The target is small ribosomal subunit protein bS16 from the Parcubacteria group.

Target sequence: MLTIRLQRVGRANDPNFRVVVVESKRAPRSGSFIEVLGSYNPRGKRTIQLKENRIRHWISHGAQTSATVHNLLVDAKIIEGKKRPV

Starting nanobody, numbered sequentially along the chain: QVQLVETGGGLVQAGGSLRLSCVASGGTYSRANVGWFRQAPGKERDFVAGINFARDIKYYQDSVKGRFTISRDNAKNTVYLQMNSLKPEDTAVYYCKAFMRNRRNPPTTFDVWGRGTLVTVSS

Co-folded model of the target and the binder:
Amino acid sequence: MLTIRLQRVGRANDPNFRVVVVESKRAPRSGSFIEVLGSYNPRGKRTIQLKENRIRHWISHGAQTSATVHNLLVDAKIIEGKKRPV
Amino acid sequence: QVQLVETGGGLVQAGGSLRLSCVASGGTYSRANVGWFRQAPGKERDFVAGINFARDIKYYQDSVKGRFTISRDNAKNTVYLQMNSLKPEDTAVYYCKAFMRNRRNPPTTFDVWGRGTLVTVSS
């Protein structure tokens, strides 16, 4: 099962995230993601960069999204839908 | 065996509207992800719009946002694409695709494509 989720990266006290698509059936290992779909920094100006066409590609092929990613995609207007509880 | 049939294509003048239908037989769209794709002559097949039945999520290619609306009618097992404000560059064969999951143990997934319906937009 394919899932789009946040992967924490970056340094101590400066958390940064990649948006990645992964095979979610196994334990999460750092080398298991298939593709980087964007980046997200929740601090400061809250920058977000999303590869919209790549995200829509994976969703159209049955990838699921974590609740956090789902809500980011709704805020970015990449998908239309109700926000999910986190 | 699931089959998808697209209807509603045709010739329309620029600025006009069409509604495409994609009907599934041999199965239902429950928990499916259904998308519309299009292929213009000499081009690759491009994503247009999609709907996820489980989460009720809709998503669109940027070039069609505000002009196209994807929707569903569960009773008729049908997904629609309402295309408004059509432009000559929307001319293509439109394909319906469903990503589906059966109820086996373990469950398996499969893609189903329709045969396509031609949309021609004249100036």

All structures and effects here are computed, not measured, and come from comparing predicted interfaces.

What does R55Q/K58T/F99H do to the starting nanobody? In its CDR2 loop, Arg55 rests against the target's like-charged Arg84, and Lys58 forms a backbone-to-backbone hydrogen bond with target Glu80. In CDR3, Phe99 lies against target His61 and Gly62.

The variant is predicted to be neutral, so the starting design stays. Binder Gln55 hydrogen-bonds to target Thr65, Thr58 keeps the backbone bond, and His99 touches only target Gly62. Gains and losses may cancel.

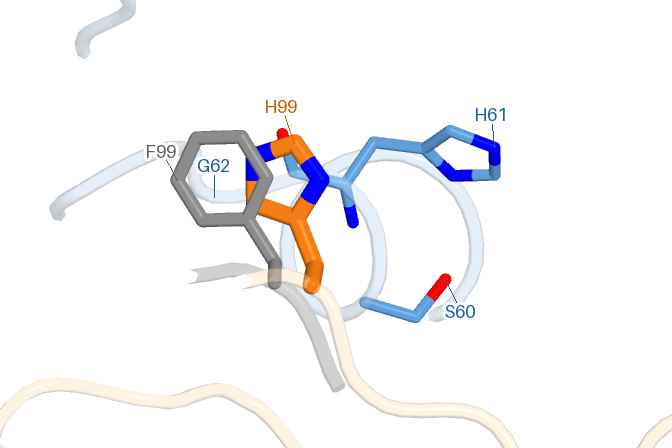
F99H beside target Ser60, His61 and Gly62, with the old side chain gray, the new one orange and target residues blue. The close-ups each come from a single predicted structure, whose polar contacts are dashed; some don't hold up in repeat predictions, and the text doesn't count them.

How does K97S/F99Y/R101H fare? In CDR3, Lys97 hydrogen-bonds to target His61, Phe99 touches that histidine too, and Arg101 has no steady partner.

The modelled interface deteriorates sharply, and the nanobody can no longer be placed reliably. Serine may be too short to replace lysine, though the three substitutions cannot be separated.

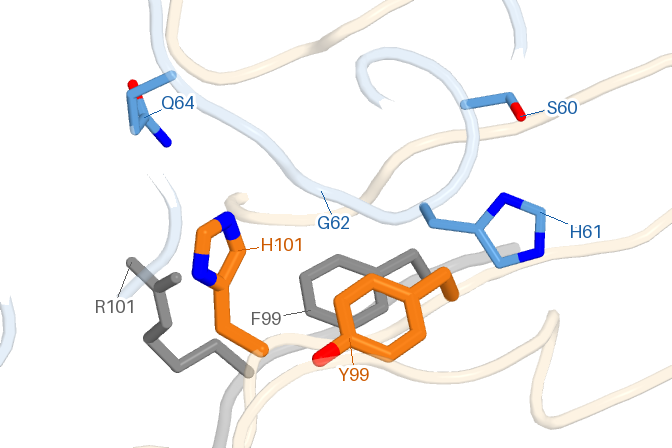
F99Y and R101H near target Ser60, His61, Gly62 and Gln64.

What about D56P/K97N/R101Y? Besides binder Lys97 and Arg101, this changes Asp56 in CDR2, which grazes target Glu80 and Gly81.

It is predicted to weaken binding greatly, and no dependable complex emerges. Proline could distort CDR2, while asparagine lacks lysine's reach and charge.

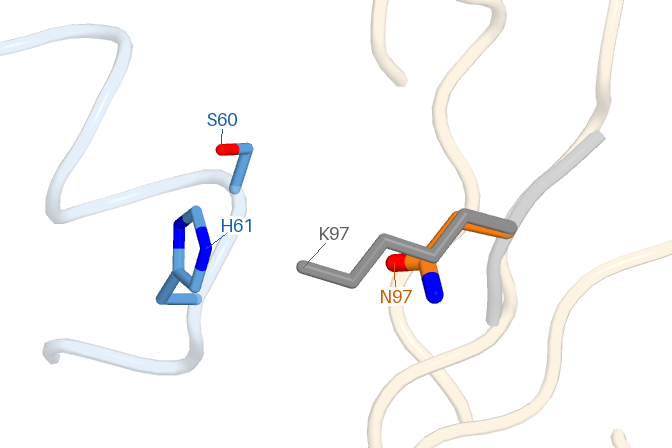
K97N overlaid on the earlier design's pose, beside target Ser60 and His61.

What follows from I57W/K58I/F99N? Binder Ile57 contacts target Ile79, Lys58 pairs with the target's backbone, and Phe99 covers target His61 and Gly62.

The modelled interaction gets much weaker, with no clear binding orientation. Tryptophan may be too bulky here, or asparagine a poor replacement for a ring.

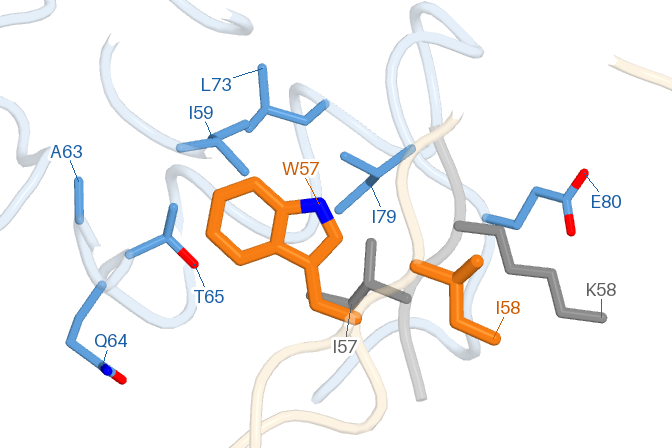
I57W and K58I among target Ile59, Thr65, Leu73, Ile79 and Glu80.

How does R55T/D56Q/Y59F compare? Within CDR2, Arg55 meets target Arg84, Asp56 sits at the rim, and Tyr59 lies against target Arg56, Ile59, Ser60 and Ile79.

This set is predicted to be strongly deleterious and leaves the pose uncertain. The tyrosine hydroxyl might matter, but the starting contacts do not explain so large a loss.

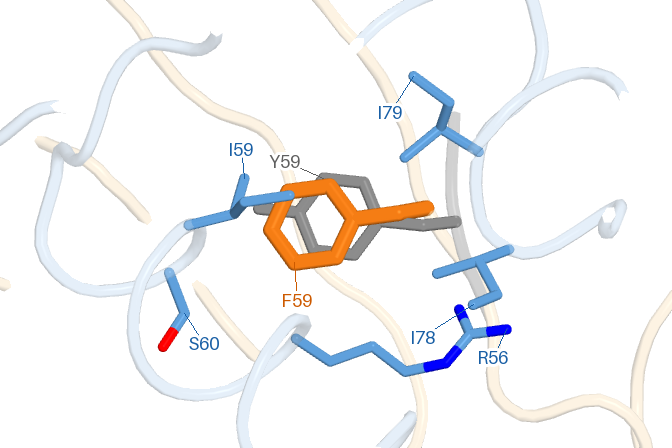
Y59F against target Arg56, Ile59, Ser60, Ile78 and Ile79.

What happens when N33W/I57N/K97T changes all three loops? Asn33 in CDR1 hydrogen-bonds to the backbone of target Ile59, while binder Ile57 and Lys97 meet target Ile79 and His61, respectively.

Predicted binding weakens greatly, and the contacts become unreliable. A polar asparagine probably suits the target's Ile79 poorly, and tryptophan may crowd the interface.

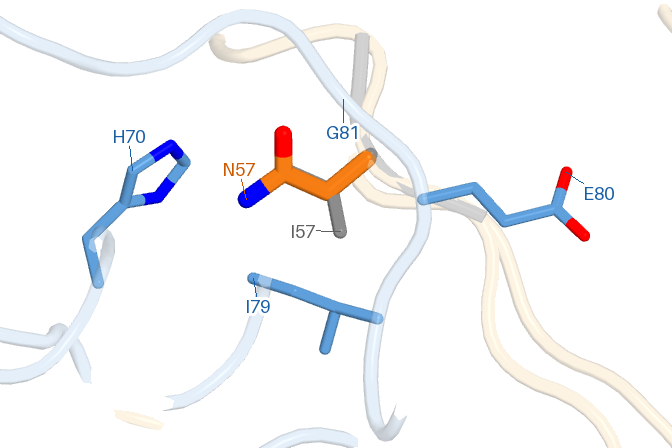
I57N on the earlier design's pose, near target His70, Ile79 and Glu80.

What is the effect of K58F/Y59T/F99T? Binder Lys58 bonds through its backbone, whereas Tyr59 and Phe99 lay their rings on the target around its Ile59 and His61.

The modelled interface deteriorates severely, with no settled arrangement. Two small threonines probably cannot cover the surface that the rings did.

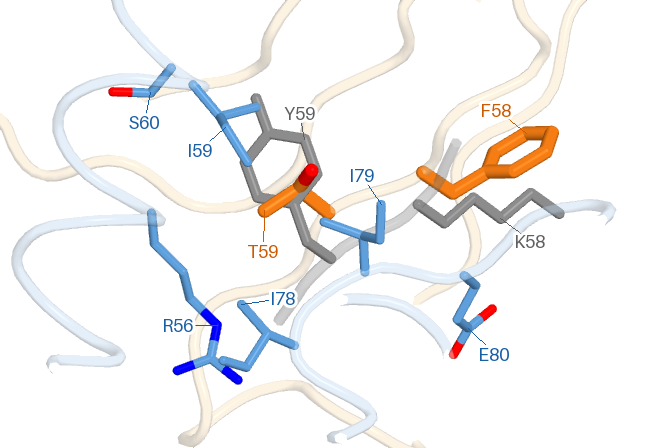
Y59T and K58F near target Arg56, Ile59, Ile79 and Glu80.

And D56Q/K97R/F99R? It replaces the binder's peripheral Asp56 and both CDR3 residues that touch target His61.

The prediction is strongly deleterious, without a trustworthy pose. Two bulky, positively charged arginines may be hard to fit around one histidine.

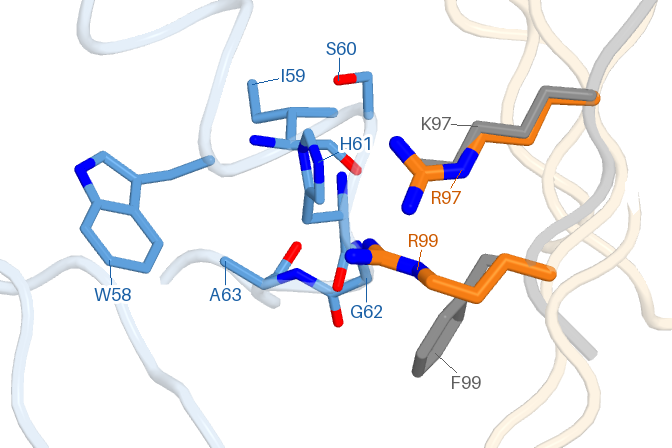
F99R and K97R on the earlier design's pose, near target Ser60, His61 and Gly62.

What does R55Q/I57F/F99H do? Binder Arg55 adjoins target Arg84, Ile57 touches only target Ile79, and Phe99 covers target His61 and Gly62.

It is predicted to strengthen binding and becomes the best design so far. Binder Phe57 reaches target Ile59, His70 and Ile79. Gln55 hydrogen-bonds to the side chain and backbone of target Thr65, and His99 adds a bond to the backbone of target His61, although framework Tyr60 leaves target Glu80. The neutral first variant shared R55Q and F99H, so the phenyl ring filling a hydrophobic patch is the likeliest cause, but the two variants also differ at position 58.

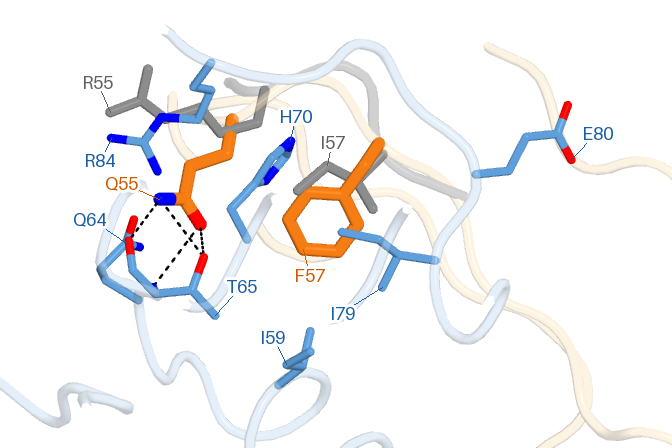
I57F and R55Q among target Ile59, Thr65, His70, Ile79 and Arg84.

On this new background, how does N33L/Q55G/T109R fare? Binder Asn33 and Gln55 hydrogen-bond to target Ile59 and Thr65, respectively, and Thr109 in CDR3 has no regular contact.

The modelled interaction gets far weaker and loses its defined geometry. Neither leucine nor glycine can form side-chain hydrogen bonds, which may account for it.

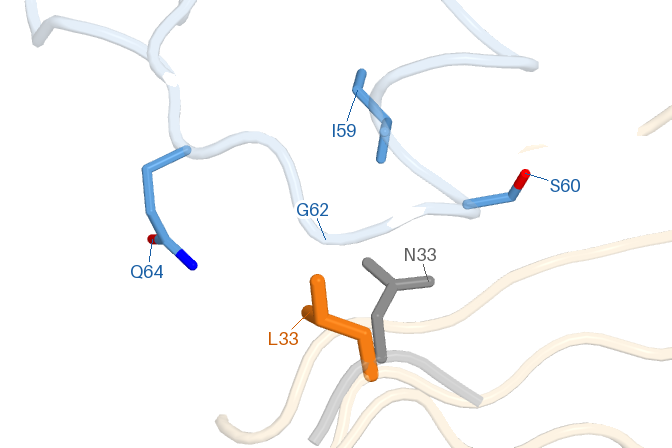
N33L on the earlier design's pose, beside target Ile59, Ser60, Gly62 and Gln64.

What comes of D56H/K97L/H99Y? Binder Asp56 skims target Gly81, while Lys97 and His99 now bond to the backbones of target Ser60 and His61.

A large loss of binding is predicted, with no reliable placement. Leucine cannot donate lysine's hydrogen bond, and tyrosine may not fit where histidine does.

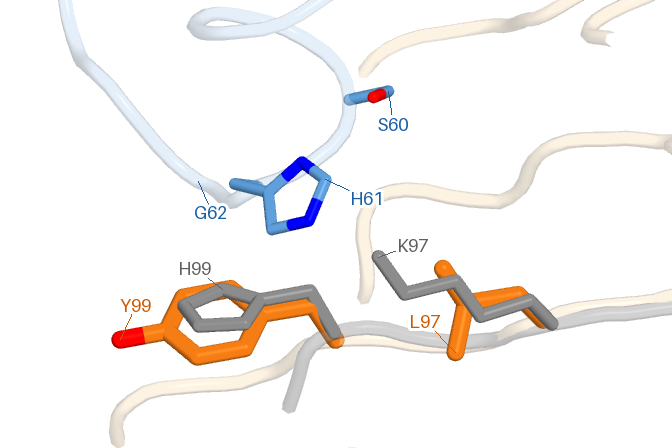
H99Y and K97L on the earlier design's pose, beside target Ser60, His61 and Gly62.

How does the interface respond to N33R/D56E/Y59R? Binder Asn33 and Tyr59 both contact target Ile59, the tyrosine also lies along target Arg56, and binder Asp56 remains peripheral.

The modelled interface deteriorates greatly, leaving the complex ill-defined. Added positive charges probably sit badly beside the target's isoleucines and arginine.

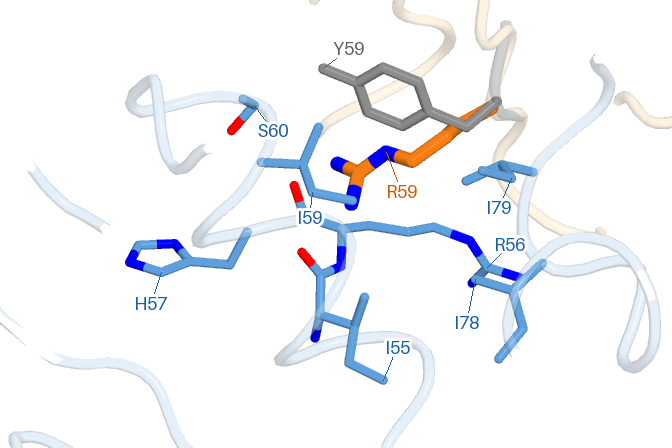
Y59R on the earlier design's pose, near target Arg56, Ile59, Ser60 and Ile79.

What about A32I/Q55E/F110I? Ala32 in CDR1 and Phe110 in CDR3 lack steady contacts, while binder Gln55 bonds to target Thr65.

The variant is predicted to be highly deleterious, and its pose is uncertain. Glutamate has glutamine's shape but cannot donate a hydrogen bond, which target Thr65 may require. The other substitutions could also disturb the loops.

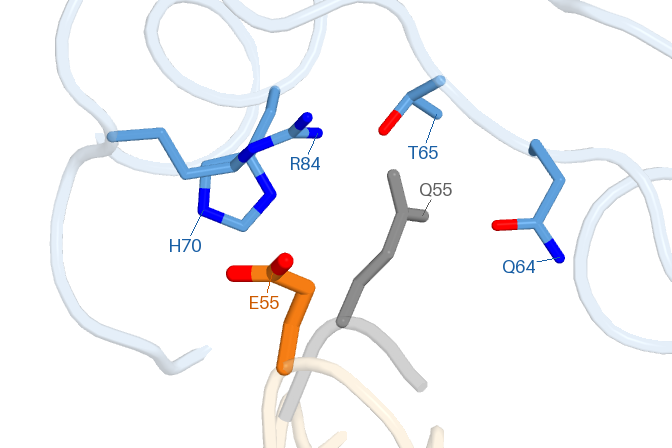
Q55E on the earlier design's pose, near target Gln64, Thr65, His70 and Arg84.

What results from K58T/P107D/F110I? Binder Lys58 pairs with target Glu80, Pro107 in CDR3 brushes target Lys25, and Phe110 has no lasting partner.

Predicted binding is essentially unchanged, and the variant is not kept. Binder Thr58 preserves the backbone bond, Asp107 and Ile110 make no steady contact, and Tyr60 regains target Glu80. F110I is tolerated here, suggesting that Q55E or A32I caused the previous loss.

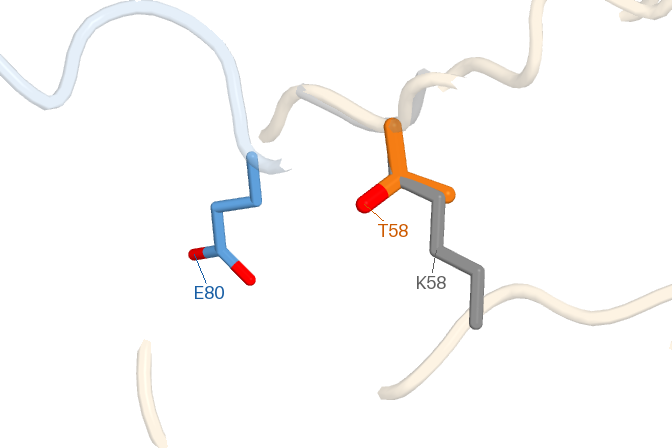
K58T beside target Glu80.

How does A32V/K58T/T109E compare? Of these binder residues, only Lys58 steadily engages the target, through its backbone bond to Glu80.

The modelled interface improves, making this the best design so far. Binder Thr58 keeps that bond, Val32 has no steady contact, and Glu109 just reaches target Met1. Elsewhere, binder Gln55, Tyr60 and Arg101 gain packing against target Gln64, Glu80 and Met1, respectively, while binder Asn33 loses its hydrogen bond and Tyr59 leaves target Ser60. The benefit may come from the loops resettling, and no single substitution can be credited.

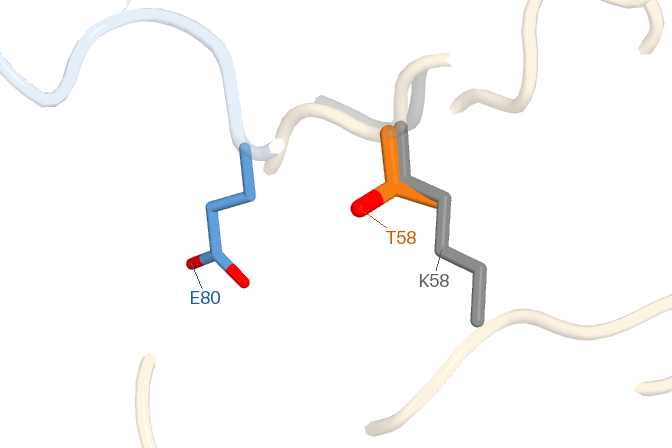
K58T with the target's Glu80.

From there, what does D56E/T58N/K97R do? Binder Asp56 grazes target Gly81, while Thr58 and Lys97 bond to the backbones of target Glu80 and Ser60.

These conservative changes are predicted to weaken binding greatly. Both bonds survive, Glu56 stays peripheral, and binder Tyr59 regains its bond to target Ser60. However, binder Asn33 leaves target Ile59, and Arg101 loses a hydrogen bond to the backbone of target Gly62. The larger Arg97 may displace its neighbours, though the contacts hardly explain the size of the loss.

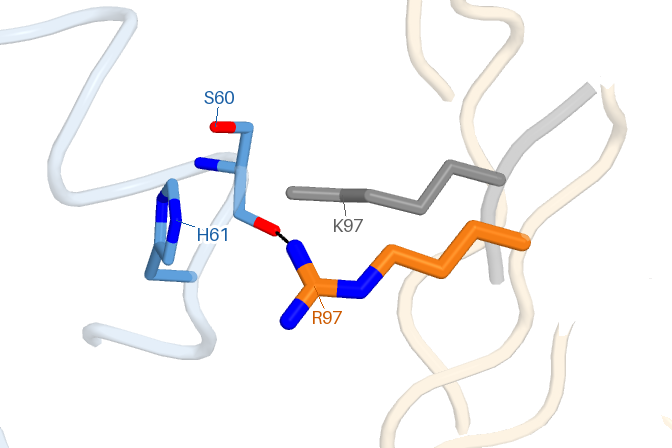
K97R beside target Ser60 and His61.

What happens with Y59L/H99F/D111Y? Binder Tyr59 rests on target Arg56, Ile59 and Ile79, His99 covers target His61 and Gly62, and Asp111 in CDR3 lightly touches target Ser60 and His61.

The modelled interaction gets much weaker. Binder Leu59 keeps tyrosine's partners, Tyr111 bonds to the backbones of target His61 and Gly62, and Val32 and Phe47 gain packing. Yet binder Phe99 has no steady contact, and Arg101 loses target Met1 and Gly62. The new tyrosine may be displacing more valuable CDR3 interactions.

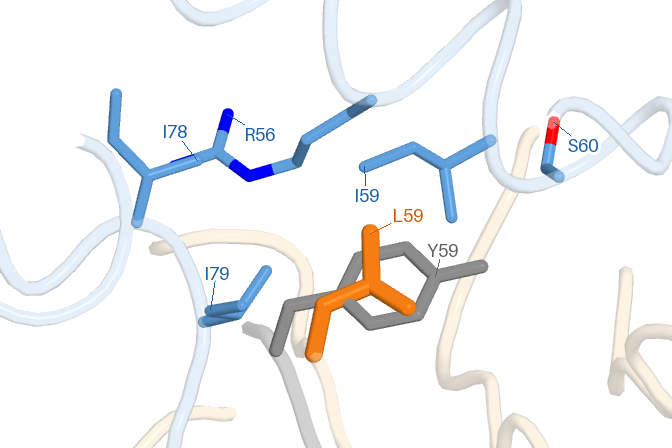
Y59L against target Arg56, Ile59, Ser60, Ile78 and Ile79.

How does Q55E/T58K/R101T fare? Binder Gln55 engages target Gln64 and Thr65, Thr58 pairs with target Glu80, and Arg101 reaches target Met1 and Gly62.

It is predicted to be strongly deleterious, with no dependable pose. Earlier designs accommodated Lys58, so suspicion falls on the loss of glutamine's donor group or arginine's reach.

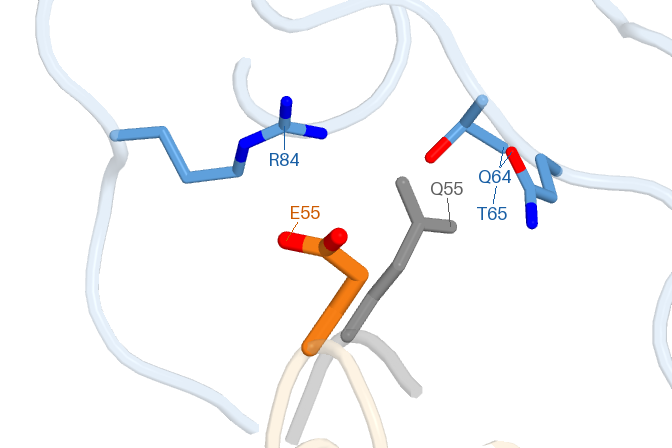
Q55E near target Gln64, Thr65 and Arg84.

What is the effect of N33Q/Y59K/K97N? Binder Asn33 and Tyr59 both lie against target Ile59, and Lys97 bonds to the backbone of target Ser60.

The modelled interface deteriorates sharply, and the binding geometry is unresolved. Lysine at position 59 may be repelled by target Arg56, while binder Asn97 is probably too short to keep the hydrogen bond.

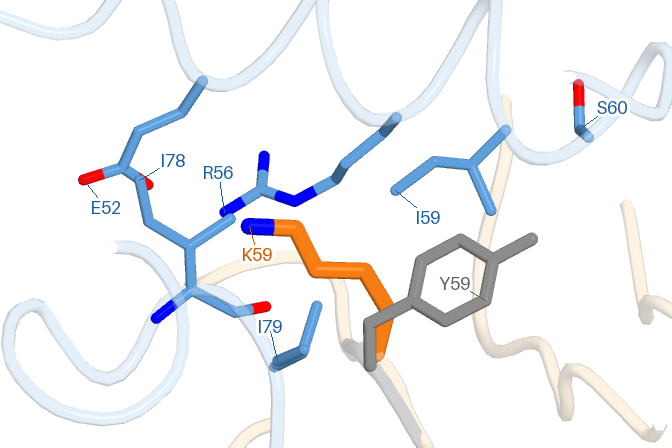
Y59K on the earlier design's pose, near target Glu52, Arg56, Ile59 and Ile79.

The best design overall carries A32V/R55Q/I57F/K58T/F99H/T109E. Its interface is modelled with confidence, and it is predicted to bind far more strongly than the starting nanobody.

Final sequence: QVQLVETGGGLVQAGGSLRLSCVASGGTYSRVNVGWFRQAPGKERDFVAGINFAQDFTYYQDSVKGRFTISRDNAKNTVYLQMNSLKPEDTAVYYCKAHMRNRRNPPTEFDVWGRGTLVTVSS

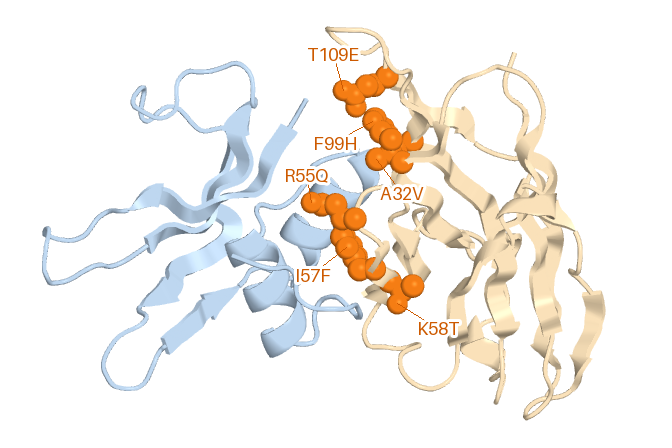
The final complex, with the target pale blue, the binder pale orange and side chains that differ from the start as orange spheres.

Against this target, the predictions favor an interface centred on CDR2. Aromatic Phe57 and Tyr59 cover the target's hydrophobic Ile59 and Ile79, and a neutral amide at binder position 55 hydrogen-bonds to target Thr65. Position 58 pairs with target Glu80 through its backbone and accepts threonine or lysine. In CDR3, the predictions favor Lys97 reaching the backbone of target Ser60, a compact ring such as His99 over target His61 and Gly62, and a long Arg101 extending to target Met1 and Gly62. A small Asn33 in CDR1 rests on target Ile59. Framework Phe47, Tyr60 and Asp62, none of them varied, surround target Arg56, with the aspartate forming a salt bridge.

The predictions disfavor variants that replace binder Asn33, Tyr59, Lys97 or Arg101, even conservatively, or that put glutamate at position 55. Every variant that alters binder Asp56 also fares poorly, despite its slight contact. Because the substitutions always come in groups, these preferences are inferences from combinations.